Target, DNA-binding protein L0665_10525 from Archaea: MGDDELNELRRRRMEDIQRQQQQQGAMDEEMARQRQQQDAQIHMVLMQILEPEARERLNTIKLTRPEFAQSVEKQLIILAQSGRLRGKISDEMFKGLLAQLTPQKKDYKITRK

Starting design, an 88-residue minibinder: SLEARLTEAMEDILDELAEAFKKKNPGDKRAKKRAKELKKMAKKAKFSESDVAEARSVVDSVEESGDYGEEAVRSAFGQMMTIIVAAH

Computed backbone of the complex, before any changes:
Amino acid sequence: MGDDELNELRRRRMEDIQRQQQQQGAMDEEMARQRQQQDAQIHMVLMQILEPEARERLNTIKLTRPEFAQSVEKQLIILAQSGRLRGKISDEMFKGLLAQLTPQKKDYKITRK
Amino acid sequence: SLEARLTEAMEDILDELAEAFKKKNPGDKRAKKRAKELKKMAKKAKFSESDVAEARSVVDSVEESGDYGEEAVRSAFGQMMTIIVAAH
């Protein structure tokens, strides 16, 4: 079975991987491996759009609150894919993003001033 | 000026989003708090008309989904934050 390829790996659409899965169970294994590689590439891009301090903060969140980290990564992916970023996200701006994504409860007891 | 009007439009959209969530969750001040924080940051950004259009689409998406739960509020204001971050 010959392989199909497109113009380039970086802009290749996920549909090409899905279209190629019409074949055998062997393609299921290769598809799973390529999905893992794509996830790793996305993760590297996410890390590259954060300044070092923000990267460390995200890594800590991934270890301590993995479900919250997924919400944060989803928003960072949207931002990265928009193509509107001019530079890396500073830790100050990242903390602002985290504050918007953080579950809030009625916190009148915590906010004293 | 155009810059001032676009910033004012963004602030109005943030207020509109917060009111939509408040209307469905009376007595819950959390959406207004989120909008207040984002308005402070919006005053420091330079928005385009496309930024304002994207912000309006966030409000429209919330209305279309009908989901005013806690995850929806975080997602909607998170999307607004990403628009504001990109405009800095």

All structures and effects below come from computational prediction, and none has been confirmed by experiment.

## Step 1: R34I and E54Q

Binder R34, in helix 2, hydrogen-bonds to the backbone of target Q100 and T102, while E54, in helix 3, forms a salt bridge with target R84. With both replaced, predicted affinity is lower. The complex cannot be modelled reliably, so new contacts are unknown. Either lost charge could be responsible.

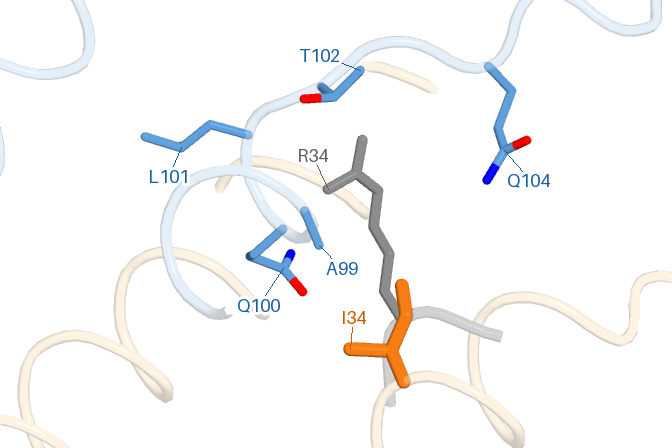
R34I near target Q100, T102 and Q104, with the old side chain gray, the new one orange and target residues blue. Throughout, dashed lines are the polar contacts of just the one model drawn; the description keeps to bonds found in a majority of the models.

## Step 2: K33R

Binder K33, in helix 2, grazes target Q104 and D107. Arginine leaves predicted affinity essentially unchanged. It forms a salt bridge with D107, but this peripheral pair may be too exposed to water to add much.

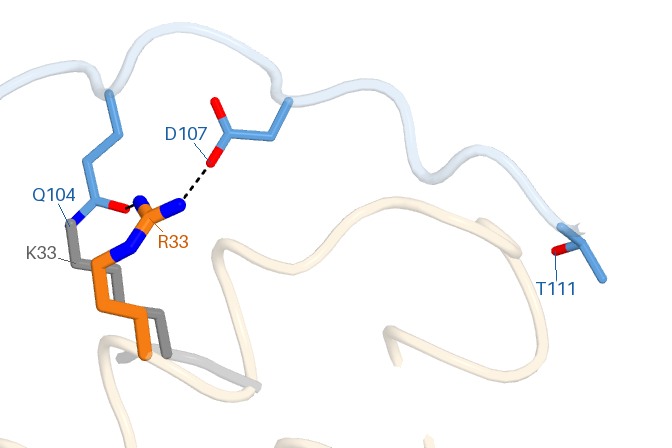
K33R near target Q104, D107 and T111.

## Step 3: E37L and M81L

Binder E37, in helix 2, hydrogen-bonds to target Q100, and M81, in helix 4, rests against target G96, L97 and Q100. The variant is comparable by the score. L37 trades the hydrogen bond for contact with target A99, and L81 keeps L97 and Q100 but leaves G96. Small gains and losses may cancel.

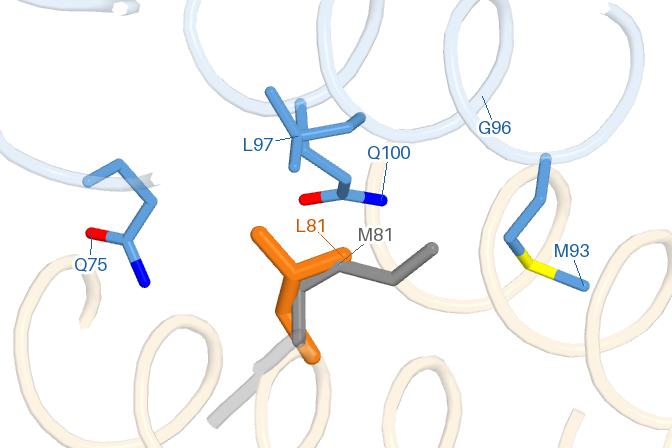
M81L near target G96, L97 and Q100.

## Step 4: V85I

Binder V85, in helix 4, lies against target L79 and M93. The isoleucine variant is predicted to bind much more tightly and becomes the template. I85 keeps both contacts and also reaches target I89, so its extra carbon probably fills this hydrophobic patch more completely.

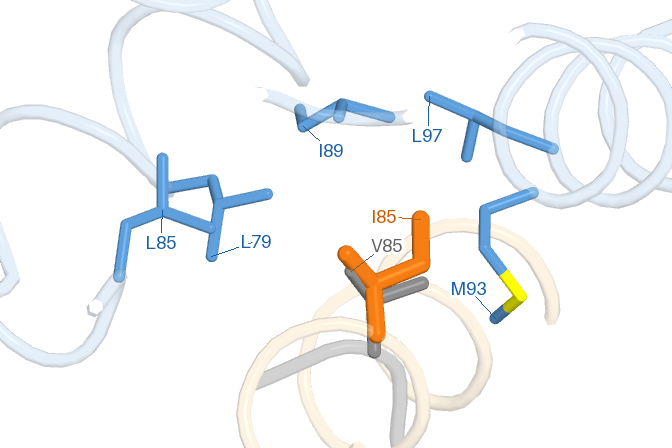
V85I near target L79, I89 and M93.

## Step 5: P26E and R74K

Binder P26 sits in a loop without lasting target contact. R74, in helix 4, lies along target L101, T102 and P103 and hydrogen-bonds to the L101 backbone. Predicted affinity is much lower. Neither new residue engages the target steadily. Lysine lacks arginine's broad, flat guanidinium group, which may explain the loss, although removing proline could also loosen the loop.

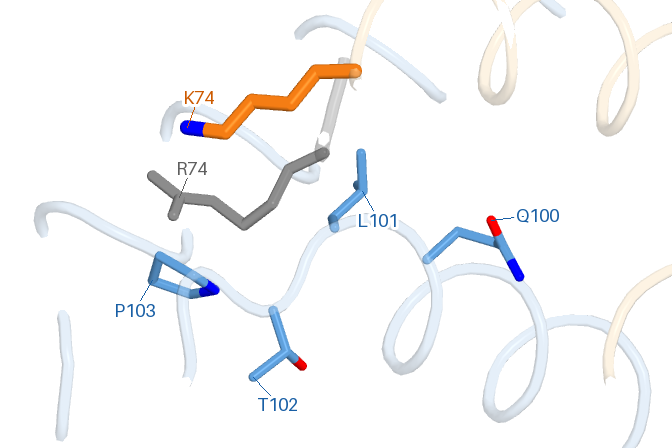
R74K near target L101, T102 and P103.

## Step 6: S57A and T82L

Binder S57, in helix 3, has no regular target partner, and T82, in helix 4, touches target L79. This design is expected to be a stronger binder, and both substitutions enter the template. L82 now meets target L97, while binder M41 gains contact with target M93 and binder K44 pairs with target E92. Leucine plausibly suits the nonpolar surface better than threonine, but A57, still away from the target, may help by stabilizing its helix.

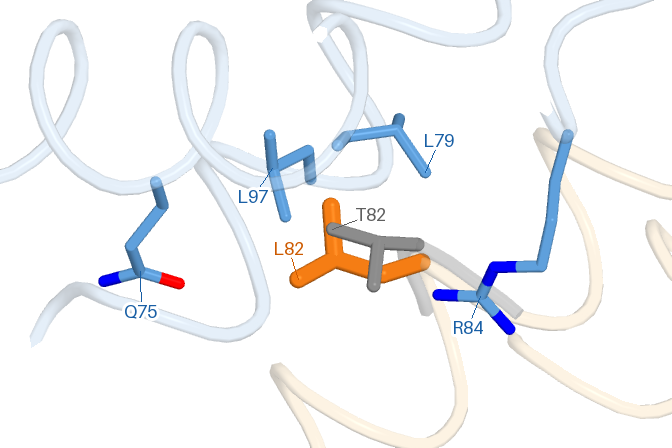
T82L near target L79 and L97.

## Step 7: R30Q

Binder R30, in helix 2, hydrogen-bonds to the backbone of target Q104 and lies against the like-charged target K106. Predicted affinity hardly moves. Q30 only brushes Q104 and D107 of the target, so relief of repulsion may offset the lost bond.

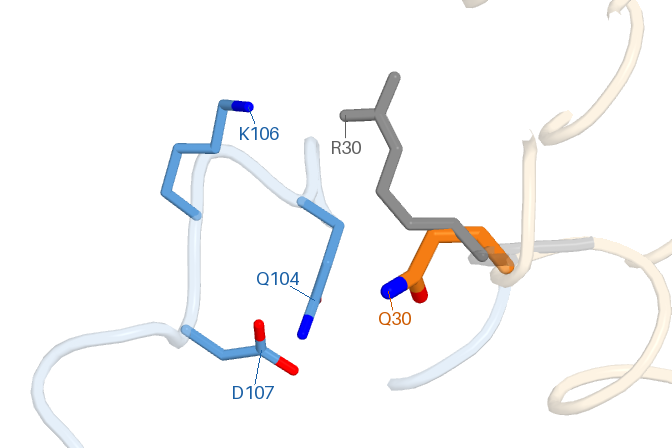
R30Q near target Q104, K106 and D107.

## Step 8: M81W

In the template, binder M81 spans target M93, G96, L97 and Q100. With tryptophan, the design is predicted to bind far more weakly. W81 contacts only L79 and L97 of the target, and binder R74 loses its hold on target T102 and P103. The rigid ring is probably too bulky to lie where methionine does.

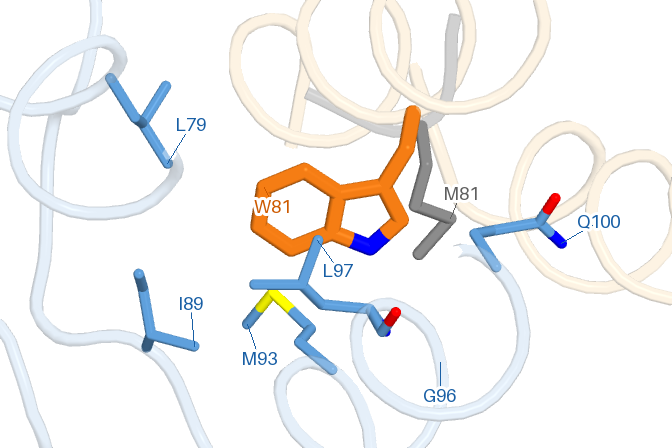
M81W near target L79, M93, G96, L97 and Q100.

## Step 9: E37I and G69S

Binder E37 now only skims target Q100, and G69 occupies a loop clear of the target. The pair is inferior by the score. I37 and S69 engage the target no more than their predecessors, so contacts do not explain the drop. Beta-branched isoleucine may suit helix 2 poorly.

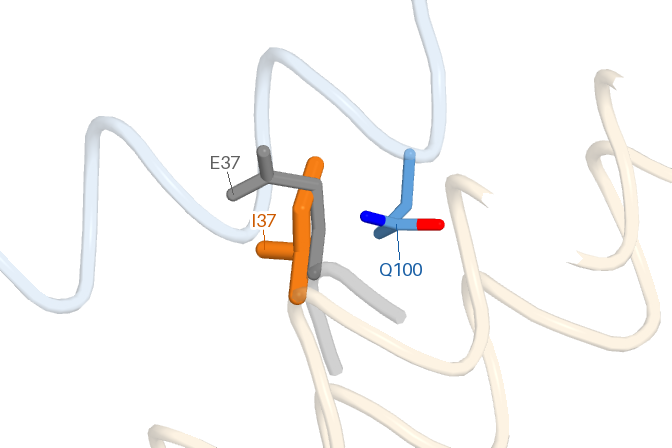
E37I near target Q100.

## Step 10: A31P and G69S

Neither binder A31, in helix 2, nor G69 maintains contact with the target. Predicted affinity is about the same, and both replacements stay off the interface. Proline often disrupts helices but is apparently tolerated here. The result also points toward E37I as the likelier cause of the loss in step 9.

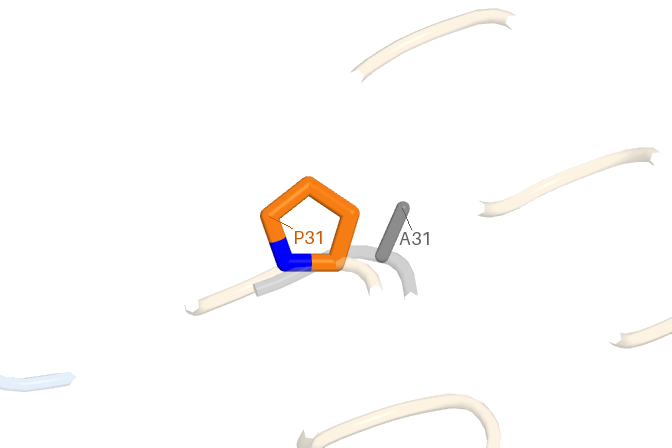
A31P, with no target residue close enough to be drawn.

## Step 11: K33L and I83V

Binder K33 lightly touches target Q104, as I83, in helix 4, does target R84. The variant is expected to bind about as well as the template. Both new residues fall out of contact, suggesting that these marginal interactions contribute little.

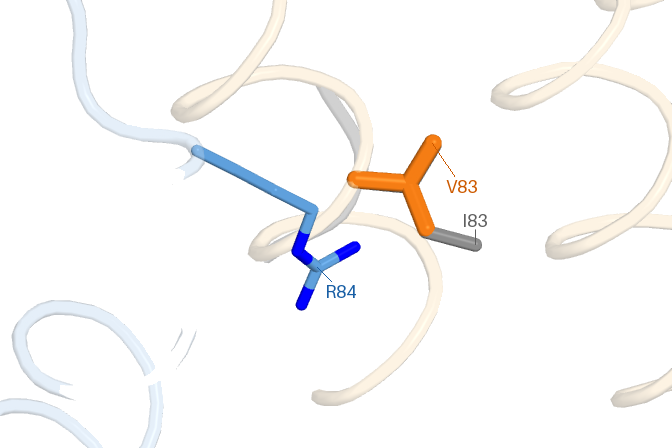
I83V near target R84.

## Step 12: G27K and M41H

Binder G27 is a loop residue with no consistent target contact, and M41, in helix 2, leans on target M93. Predicted affinity is higher, and both substitutions are carried into the template. H41 retains M93, while K27 finds no partner. The contacts offer no clear explanation: the histidine ring may fit M93 better, or replacing glycine may steady the loop.

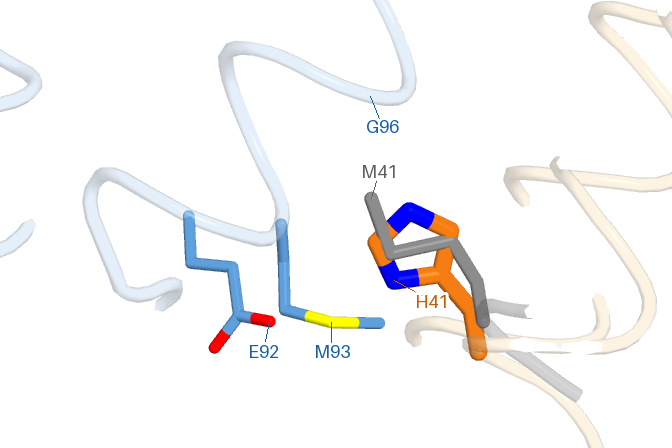
M41H near target E92, M93 and G96.

## Step 13: K46E and I84M

Binder K46, in a loop, hydrogen-bonds through its backbone to target R86, and I84, in helix 4, is at the fringe of target M93. The design is on a par with the template by the score. Both contacts persist. A backbone bond needs no particular side chain, which probably explains why the charge reversal is tolerated.

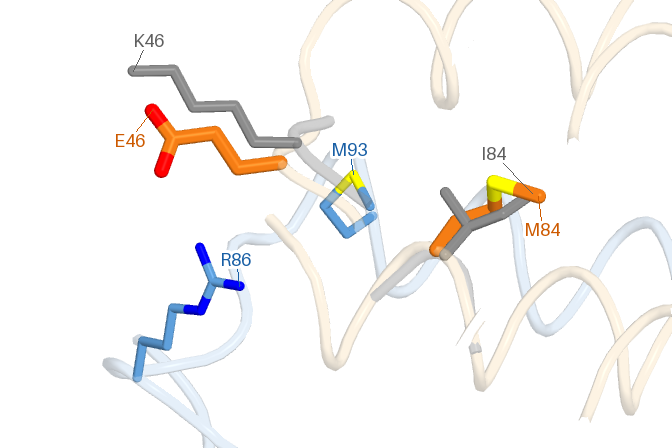
K46E and I84M near target R86 and M93.

## Step 14: H41F and I85V

Binder H41 contacts target M93, and I85 now sits among target I89, M93 and L97. The variant is expected to be a weaker binder. F41 spreads across target E92, M93 and G96, while V85 touches target L79 in place of L97. Step 4 makes the return to valine the likelier cause, though the phenylalanine is not tested alone.

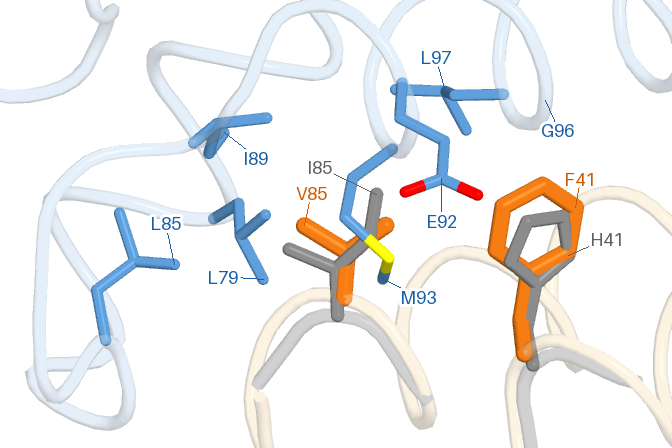
I85V and H41F near target L79, I89, E92, M93, G96 and L97.

## Step 15: M81N and I84N

Binder M81 covers target M93, G96 and L97, with I84 just reaching M93. Introducing both asparagines makes predicted affinity much lower. N81 hydrogen-bonds to the G96 backbone and touches L97 and Q100 but loses M93, while N84 remains marginal. The new bond probably cannot repay the cost of placing polar groups on a hydrophobic face.

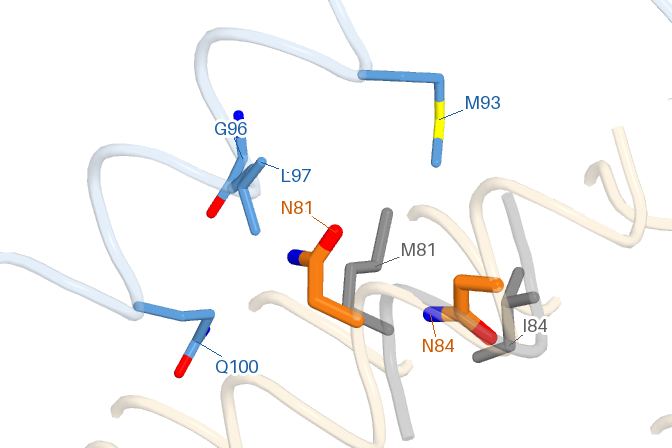
M81N and I84N near target M93, G96, L97 and Q100.

## Step 16: G78I and M81L

Binder G78, in helix 4, lies just within reach of target L97, Q100 and L101, a turn from M81 and its contacts with target M93, G96 and L97. This combination is predicted to bind much more weakly. I78 presses on Q100 and L101, L81 exchanges M93 for Q100, and binder F77 and L82 lose their target contacts. Because M81L was tolerated in step 3, albeit in another background, crowding by I78 is the likelier explanation.

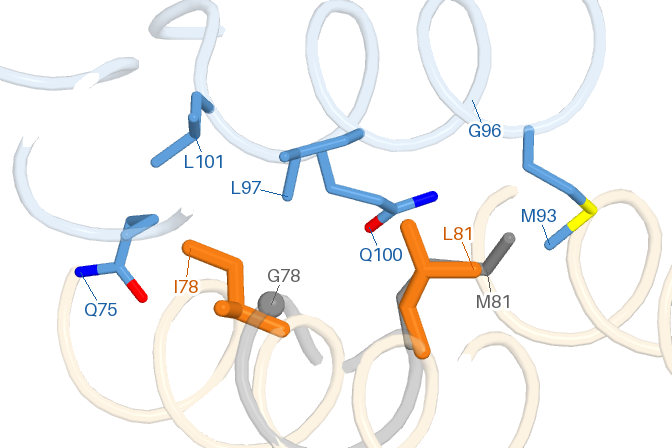
M81L and G78I near target M93, G96, L97, Q100 and L101.

## Step 17: F77I

Binder F77, in helix 4, rests on target Q100. The isoleucine variant is far inferior by the score. I77 still touches Q100, but binder R34 loses a hydrogen bond to that residue. The flat aromatic ring may hold the glutamine in position in a way a branched side chain cannot.

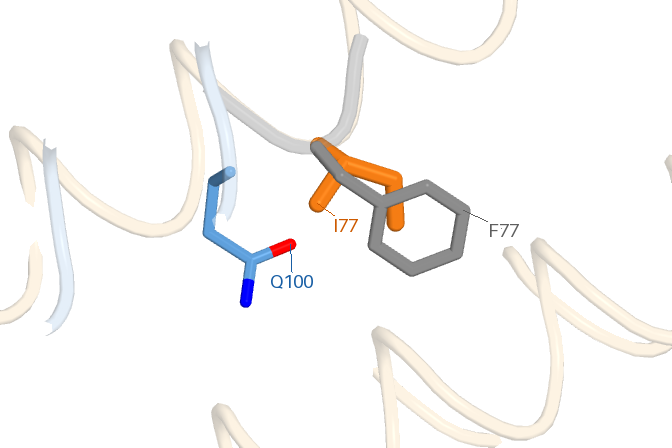
F77I near target Q100.

## Step 18: E70Q and A86S

In helix 4, binder E70 glances off target Q104, and A86 abuts target R84. Predicted affinity stays level. Q70 contacts target D107 and S86 adds a hydrogen bond to R84, but these polar interactions probably do little more than replace ones with water.

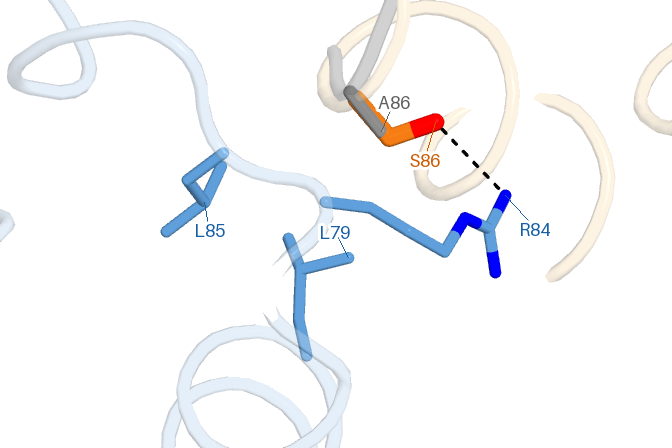
A86S near target L79, R84 and L85.

## Step 19: R74Q

Binder R74 extends over target L101 and P103. With glutamine, the design is predicted to bind more weakly. Q74 keeps P103 but loses L101. Together with the lysine variant in step 5, this suggests that the site favors arginine's reach and shape, and that positive charge alone is not enough.

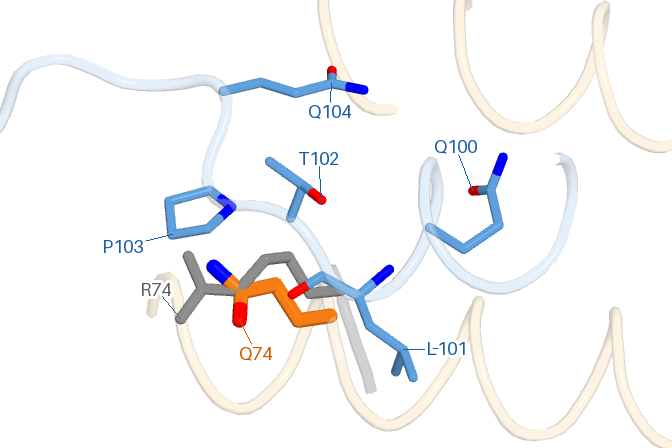
R74Q near target L101 and P103.

## Final design

The best design is the template from step 12. It carries G27K, M41H, S57A, T82L and V85I, has a confidently modelled interface, and is predicted to bind much more tightly than the starting design.

Final sequence: SLEARLTEAMEDILDELAEAFKKKNPKDKRAKKRAKELKKHAKKAKFSESDVAEARAVVDSVEESGDYGEEAVRSAFGQMMLIIIAAH

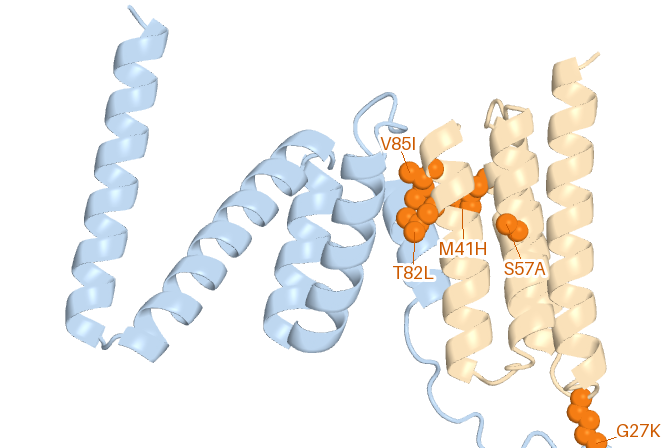
The final complex, with the target pale blue, the binder pale orange and side chains that differ from the start as orange spheres.

The predictions favor a closely fitted nonpolar face on binder helix 4 against target I89, M93, G96 and L97. Isoleucine at binder position 85 gives the clearest gain, and flexible methionine suits position 81. L82 and H41 also meet this patch, though each was introduced alongside another substitution. Further along, the target appears to want an aromatic ring at binder position 77 against Q100 and an arginine at 74 over L101 and P103.

Polar contacts surround this core: binder R34 with target Q100, K44 with target E92, E54 with target R84, and the backbone of binder 46 and 87 with target R86. Of these, R34 and E54 appear worth keeping, although they were only replaced together.

The predictions disfavor tryptophan at binder position 81, asparagines at 81 and 84 together, and probably a large side chain in place of G78. Extra polar contacts at the rim, as at binder positions 33 and 86, bring no clear predicted benefit.